The surface this binder covers on its target, a DUF317 domain-containing protein from Micromonospora, is made mostly of loops, with acidic side chains lying beside a patch of aromatic and nonpolar ones. The binder, a 93-residue miniprotein, lays two helices across it.

Target sequence: MEIRSDDGAWLRLRPTGYQGPPPETPDDDDWLFVAAEVRTAGGRAWSWRQPCMTTEEAVDLAGWLRRQGVADFGDRAAWHAVEPNLSFQSLVTGVGRVELTAVFSYESLPPWIERPPLAQVYPVPLRVSAAQVLTAADQWERAVRAYPRRDPG

Starting binder: MELTPEELYERALKARRKAWRQFVKEHKDESKEQLLEARAGFVDAIDGFMAAIREIYEFDEEDLVARLEALFEEEGVDVSSETIRDLVRDMFG

The two are predicted to dock like this:
């Protein structure tokens, strides 16, 4: 999916493959590599690829994004994975307007932050239309269809 | 134990992911909300451990395990002894 902010910040996010072999049991998670390309409003950029999302969480993100695209003025929400590398926060800032903040941690932090505490986070606000959020949700859903939860082998 | 601060940080990043995934596997019955709260305490414990040992390089493995176990207990995060021991070994082994 690709999200472009009014201020020139942007995020490109895609699943790129499974981390390892299929889950050992029906209850085990199936982990995905996720690749990101990020640009800040200040014009700095970095990329990362981390095994930071389960197949179930990837599906849930598409639904979560759709809910933010139809939420009411003043509504706030968050999306989290069990891995901390990527999360989202949303605030509906006006009619058809959303501030979607991508939050990066650990291995996904920008390279110009040297030896941060493990608790360090890096937020990138994206000021977008509700229509752009709905489009991003559709792009993400299409991309994750290639990566279903695999049956135990 | 003759790690630079940079080497210790890099090892801590890798060890954290392995230990955290083991914790999640052991606590599958908990809600995502409960796991996210535990993750905050889990991270705070490891950050406190890293700060505490920065000037202490003569402790043996059992001393490091005991220190990390106390920090997880202080944060209220129920981490197994096996996971704590693996975390110490991955960081310093």
């Amino acid at each position: 999916m690709e999200i472009r902010s009014d201020d020139g910040a942007w995020l490109r996010l895609r699943p790129t493959g499974y981390q390892g072999p299929p889950p050992e049991t029906p209850d085990d998670d199936d982990w995905l590599f996720v690749a990101a390309e990020v640009r800040t409003a200040g014009g700095r950029a970095w990329s990362w690829r981390q095994p930071c999302m389960t197949t179930e969480e990837a599906v849930d993100l598409a639904g979560w994004l759709r809910r933010q695209g139809v939420a009411d003025f003043g509504d706030r929400a968050a999306w989290h994975a069990v891995e901390p590398n990527l999360s989202f926060q949303s605030l509906v800032t006006g009619v058809g307007r959303v501030e979607l903040t991508a939050v990066f941690s650990y291995e996904s932090l920008p390279p110009w932050i040297e030896r941060p505490p493990l608790a360090q986070v890096y937020p990138v606000p994206l000021r977008v239309s509700a229509a752009q959020v709905l489009t991003a949700a559709d792009q993400w859903e299409r991309a994750v269809r290639a990566y279903p939860r695999r049956d135990p082998g | 134990m003759e790690l630079t601060p940079e080497e210790l940080y890099e090892r801590a990043l890798k060890a954290r992911r392995k230990a955290w995934r083991q914790f999640v596997k052991e606590h599958k019955d908990e809600s995502k909300e409960q796991l996210l709260e535990a993750r905050a305490g889990f991270v705070d414990a490891i950050d406190g451990f890293m700060a505490a040992i920065r000037e202490i390089y003569e402790f043996d493995e059992e001393d490091l395990v005991a220190r990390l176990e106390a920090l997880f207990e202080e944060e209220g995060v129920d981490v197994s002894s096996e996971t704590i021991r693996d975390l110490v070994r991955d960081m310093f082994g």

All structures and outcomes here are computed predictions, plausible but untested by experiment. Each variant is compared with the baseline, the best design so far.

## Variant 1: L13M

Binder Leu13, in helix 1, rests against target Tyr106 and Leu118. In a word, the prediction for L13M is neutral. Methionine keeps both neighbours and also reaches target Glu107, so either nonpolar side chain seems to suit. Leucine stays.

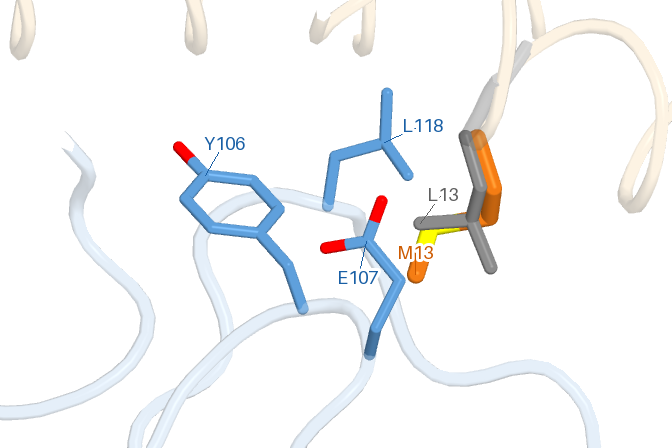
L13M beside target Tyr106, Glu107 and Leu118, with the old side chain gray, the new one orange and target residues blue. In every panel, a dashed line is a polar contact in that particular model; the description keeps to bonds found in a majority of the models.

## Variant 2: P5I/L13P/R17V

In helix 1, binder Pro5 grazes target Arg115, and Leu13 meets target Tyr106 and Leu118. Binder Arg17 hydrogen-bonds to target Gln50 and Asn85 and forms salt bridges with Glu83 and Glu107. P5I/L13P/R17V leaves a far weaker predicted binder and is discarded. No reliable bound arrangement emerges. Proline may disrupt the helix, and valine cannot replace arginine's polar bonds, but the effects cannot be separated.

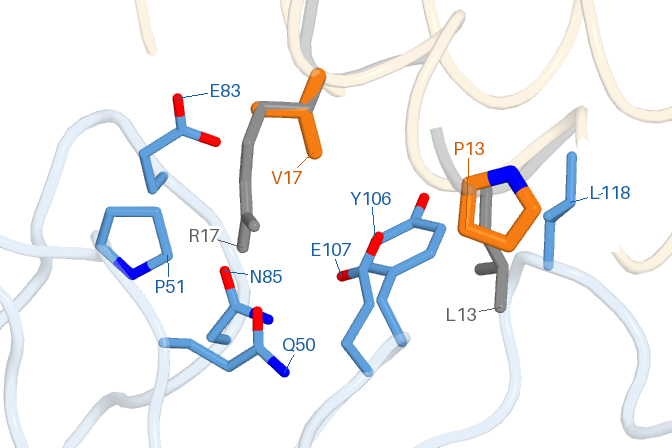
R17V and L13P, with target Glu83, Tyr106, Glu107 and Leu118.

## Variant 3: K28Y

Lys28, in a binder loop, touches target Asp27 and pairs with Asp28. With K28Y, the modelled binder appears to bind just as tightly. Tyrosine makes no lasting contact, which suggests that this salt bridge is dispensable. The baseline stands.

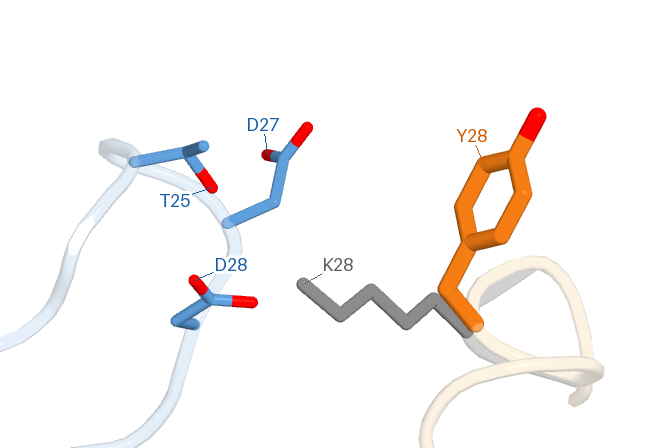
K28Y with target Thr25, Asp27 and Asp28.

## Variant 4: L13M/L36Y/R39A

Binder Leu13 touches target Tyr106 and Leu118. In helix 2, Leu36 touches target His80, and Arg39 hydrogen-bonds to the target backbone from Ala81 to Glu83. Swapped into the baseline, L13M/L36Y/R39A does not appreciably alter predicted binding and is not kept. Methionine and tyrosine retain the old neighbours, while alanine gives up the backbone bonds. Those bonds may be worth little, or the other changes may compensate.

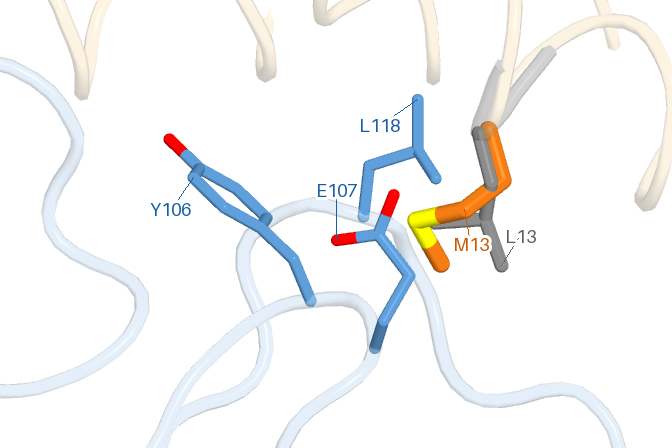
L13M with target Tyr106, Glu107 and Leu118.

## Variant 5: E6Y/K25L/L36I

Binder Glu6 pairs with target Arg115, binder Lys25 has no steady partner, and binder Leu36 meets target His80. With E6Y/K25L/L36I, the computed association seems to hold. Tyrosine still lies against Arg115 and isoleucine against His80, so packing may suffice without the salt bridge. None is adopted.

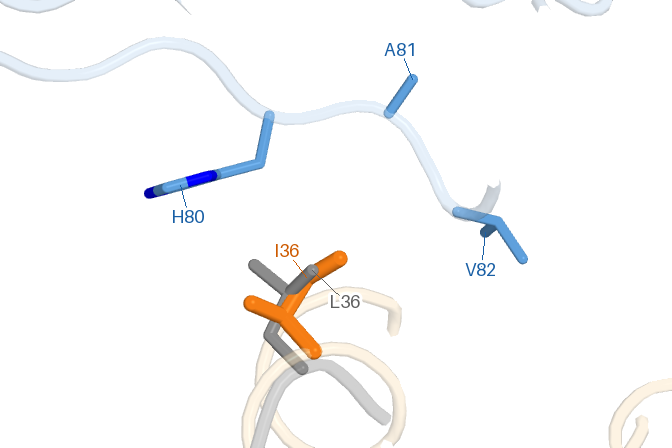
L36I with target His80, Ala81 and Val82.

## Variant 6: Q22E

Binder Gln22, in helix 1, has no lasting contact with the target. The predicted effect of Q22E is best summed up as neutral. Glutamate finds no partner either, probably why the added charge is tolerated. Glutamine stays.

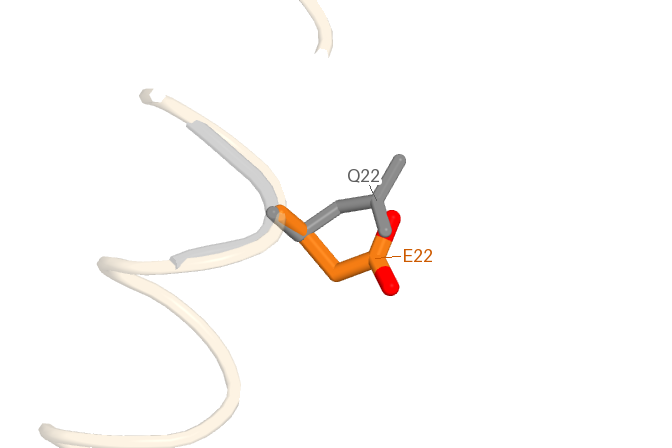
Q22E, with no target residue close enough to draw.

## Variant 7: L3Y

Leu3 sits off the interface, in a loop near the binder's amino terminus. L3Y is expected to leave an equally good binder. The larger ring does not engage the target either, and the baseline is unchanged.

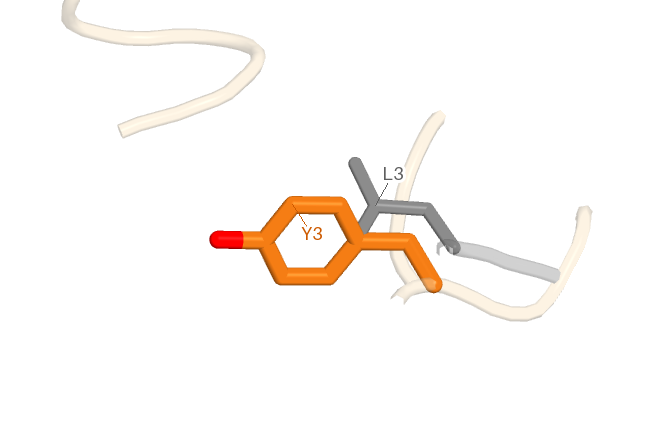
L3Y, with no target residue within drawing range.

## Variant 8: R17E

Binder Arg17 bridges target Glu83 and Glu107 while contacting Gln50, Pro51 and Asn85. With R17E, the binder is predicted to bind less tightly. Glutamate loses these contacts and puts a negative charge near both target carboxylates. Lost bonds and repulsion probably share the blame, and arginine is retained.

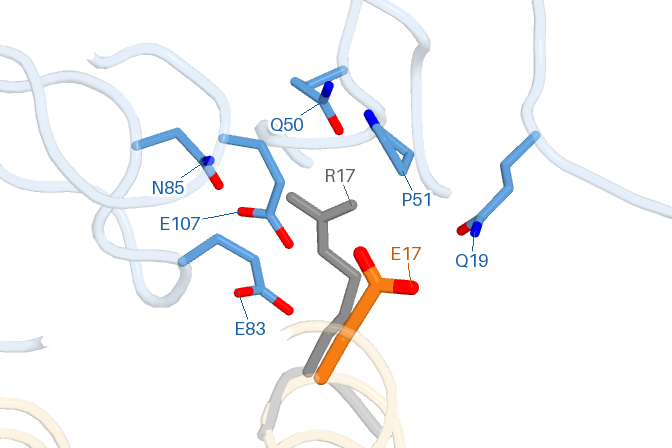
R17E with target Gln50, Pro51, Glu83, Asn85 and Glu107.

## Variant 9: V43L

Binder Val43, in helix 2, lies against target Tyr106, Leu118 and Ala119. Placed in the baseline, V43L boosts predicted binding. Leucine now contacts target Pro84 and Tyr106, and its longer reach may fit these rings more snugly. Contacts also shift elsewhere: binder Arg17 settles against target Glu107 and loses its salt bridge to Glu83. This variant becomes the baseline.

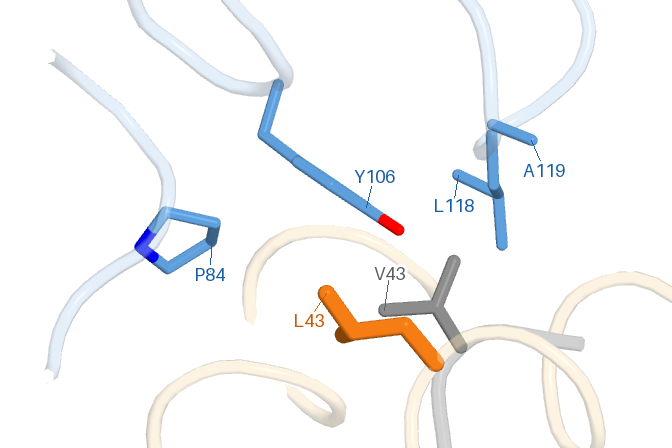
V43L with target Pro84, Tyr106, Leu118 and Ala119.

## Variant 10: I46V

Binder Ile46, in helix 2, now only brushes target Leu118. With I46V, the modelled association seems unchanged. Valine's contact is just as marginal, so the missing carbon probably contributes little. Isoleucine stays in the baseline.

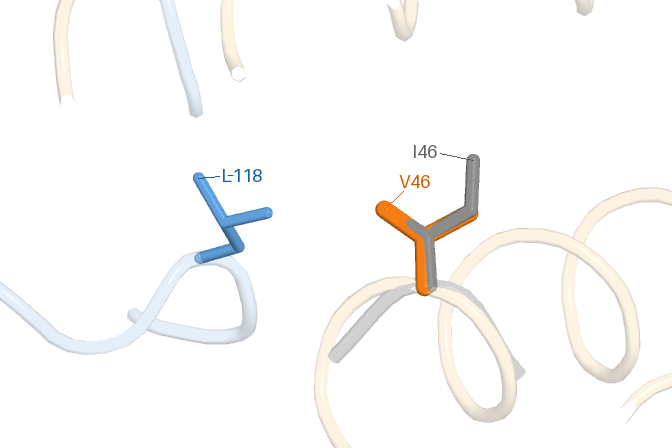
I46V with target Leu118.

## Variant 11: Y9R/R16Q/K32Y

Binder Tyr9 covers target Pro116 and Leu118. Binder Arg16 pairs with target Glu83 and Glu107, and binder Lys32 with target Glu57. In short, the prediction for Y9R/R16Q/K32Y is far worse. The new residues hydrogen-bond to the target, but those salt bridges and the contact between position 9 and target Leu118 disappear. Losing charge pairs on an acidic surface is a plausible cause, though no single change is isolated. All are dropped.

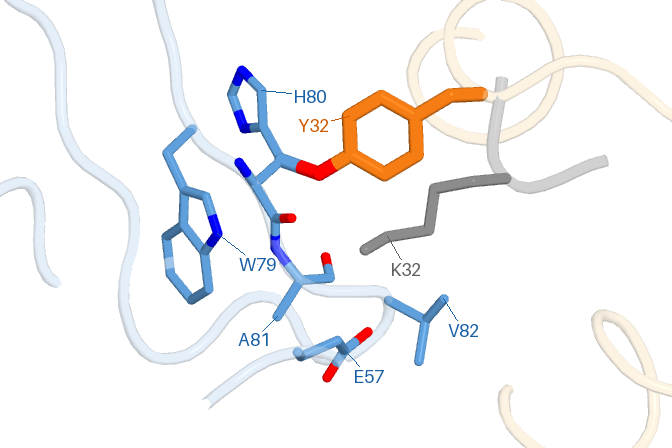
K32Y with target Glu57, His80, Ala81 and Val82.

## Variant 12: L13A/R16V/V24W

Along helix 1, binder Leu13 touches target Tyr106 and Glu107, Arg16 bridges target Glu83 and Glu107, and Val24 meets target Val82. L13A/R16V/V24W leaves a weaker predicted binder and is rejected. Tryptophan keeps the Val82 contact, but alanine loses leucine's packing and valine cannot form salt bridges. Suspicion again falls on removing Arg16, although the accompanying changes could also be responsible.

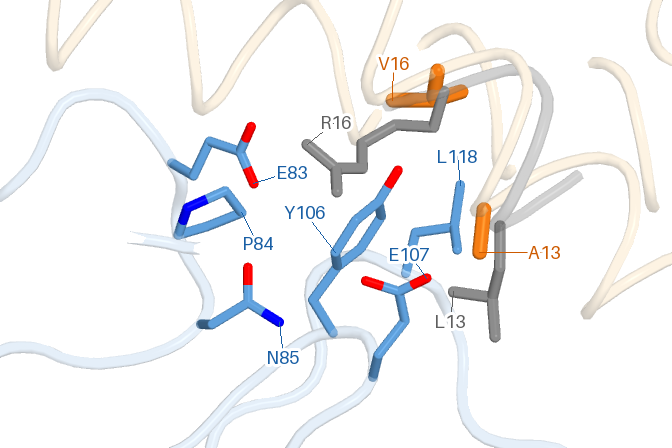
R16V and L13A with target Glu83, Pro84, Tyr106 and Glu107.

## Variant 13: L8I/L43D/M50F

Binder Leu8 has no steady target contact. In helix 2, Leu43 touches target Pro84 and Tyr106, and Met50 touches target Leu118. With L8I/L43D/M50F, the modelled binder appears to hold on just as tightly. Aspartate loses Pro84 but hydrogen-bonds to Tyr106, while phenylalanine stays on Leu118, joined by binder Ala12 and Ile46. Gains may be offsetting losses. The baseline stands.

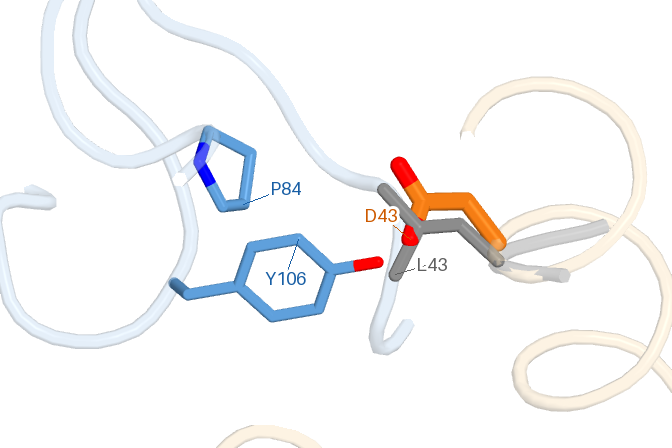
L43D with target Pro84 and Tyr106.

## Variant 14: K28R

Binder Lys28 leans on target Asp27 and pairs with Asp28. Introduced into the baseline, K28R makes no real difference to predicted binding. Arginine moves the salt bridge to Asp27. As with tyrosine here, the result suggests a permissive position, and lysine stays.

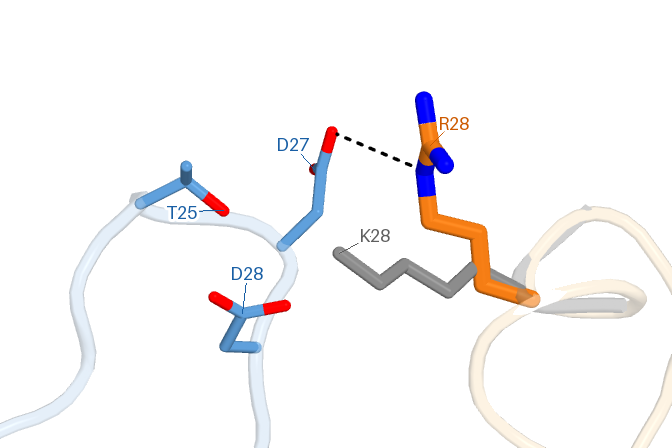
K28R with target Thr25, Asp27 and Asp28.

## Variant 15: I46V/M50F/Y57E

Binder Ile46 skims target Leu118, binder Met50 rests against it, and Tyr57, in a binder loop, lacks a steady partner. With I46V/M50F/Y57E, the computed association seems to improve, and all three changes enter the baseline.

Phenylalanine contacts target Leu118, as binder Ala12 and Leu13 now do, while valine only skims it and the new glutamate has no lasting contact. Binder Asp47 trades its bonds to the target backbone for one to target Tyr106. Better enclosure of Leu118 may explain the gain. However, I46V is neutral alone and M50F also appears in a neutral combination, so the credit belongs to the set.

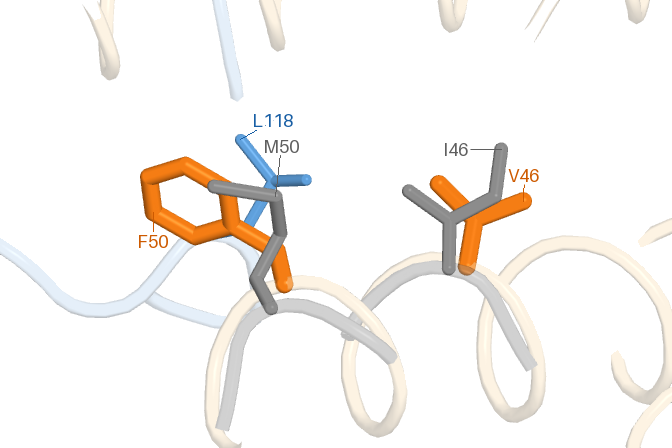
M50F and I46V with target Leu118.

## Variant 16: R39K

Binder Arg39 bonds to the backbone of target Ala81, Val82 and Glu83. In a word, R39K is predicted to be neutral. Lysine keeps only the Ala81 bond, supporting the idea that the full network is unnecessary. Arginine stays.

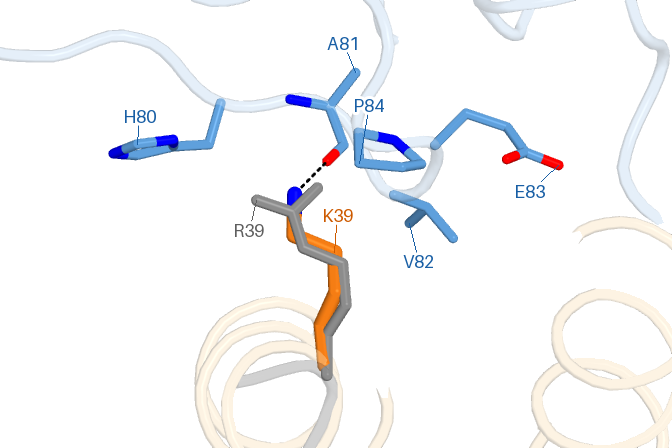
R39K with target residues His80 through Pro84.

## Variant 17: V24I

Binder Val24 sits against target Val82. V24I leaves a binder of about equal predicted strength. Isoleucine also reaches target Trp31, and the contacts do not explain why this brings no benefit. The change is not kept.

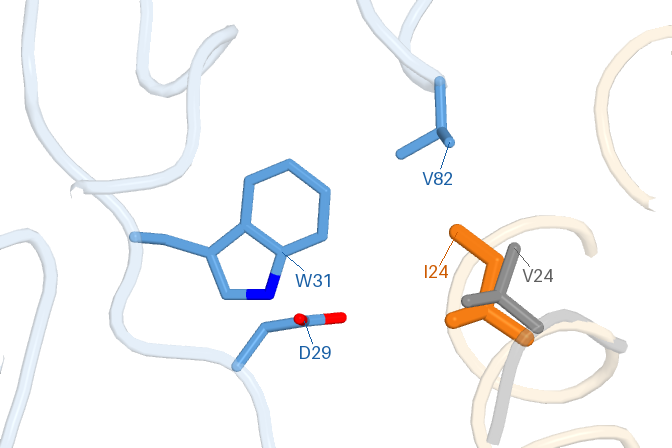
V24I with target Asp29, Trp31 and Val82.

## Variant 18: A51Q

Binder Ala51, in helix 2, makes no steady contact with the target. With A51Q, the binder is expected to bind about as tightly. Glutamine merely grazes target Pro117, probably too lightly to matter. Alanine stays.

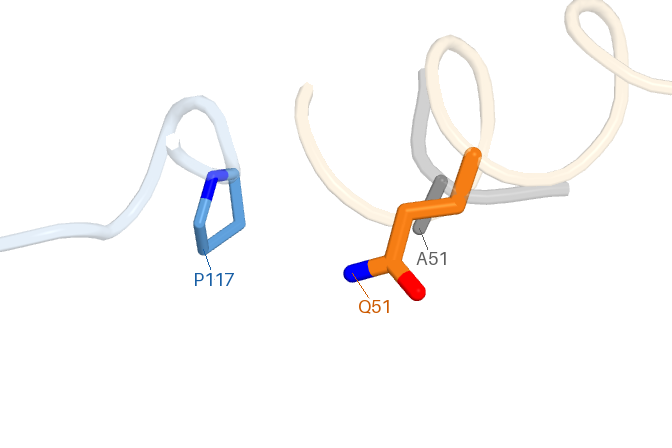
A51Q with target Pro117.

## What this target wants

The best design overall carries V43L/I46V/M50F/Y57E. It is predicted to bind far better than the start, with a confidently modelled interface.

Final binder: MELTPEELYERALKARRKAWRQFVKEHKDESKEQLLEARAGFLDAVDGFFAAIREIEEFDEEDLVARLEALFEEEGVDVSSETIRDLVRDMFG

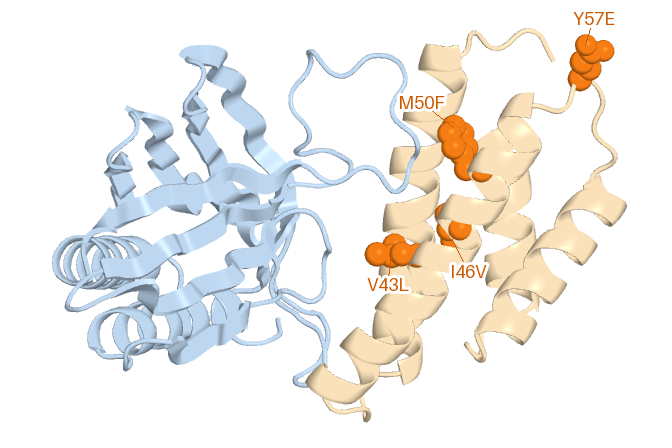
The final complex, with the target pale blue, the binder pale orange and side chains that differ from the start as orange spheres.

The predictions favor positive charge facing target Glu83 and Glu107, supplied by binder Arg16, Arg17 and Arg21. The evidence is direct for Arg17, comes only from combined changes for Arg16, and rests on contacts alone for Arg21. Binder Lys32, opposite target Glu57, may help similarly.

They also favor nonpolar cover for target Pro84, Tyr106 and Leu118. Leucine is preferred to valine at binder position 43, and binder Tyr9, Ala12, Leu13 and Phe50 gather around target Leu118.

Binder positions 28, 36 and 39 tolerate the replacements tried, so a visible contact need not be an important one. The predictions argue against an acidic residue at position 17 and, less directly, against proline within helix 1 or removing the charge of Arg16.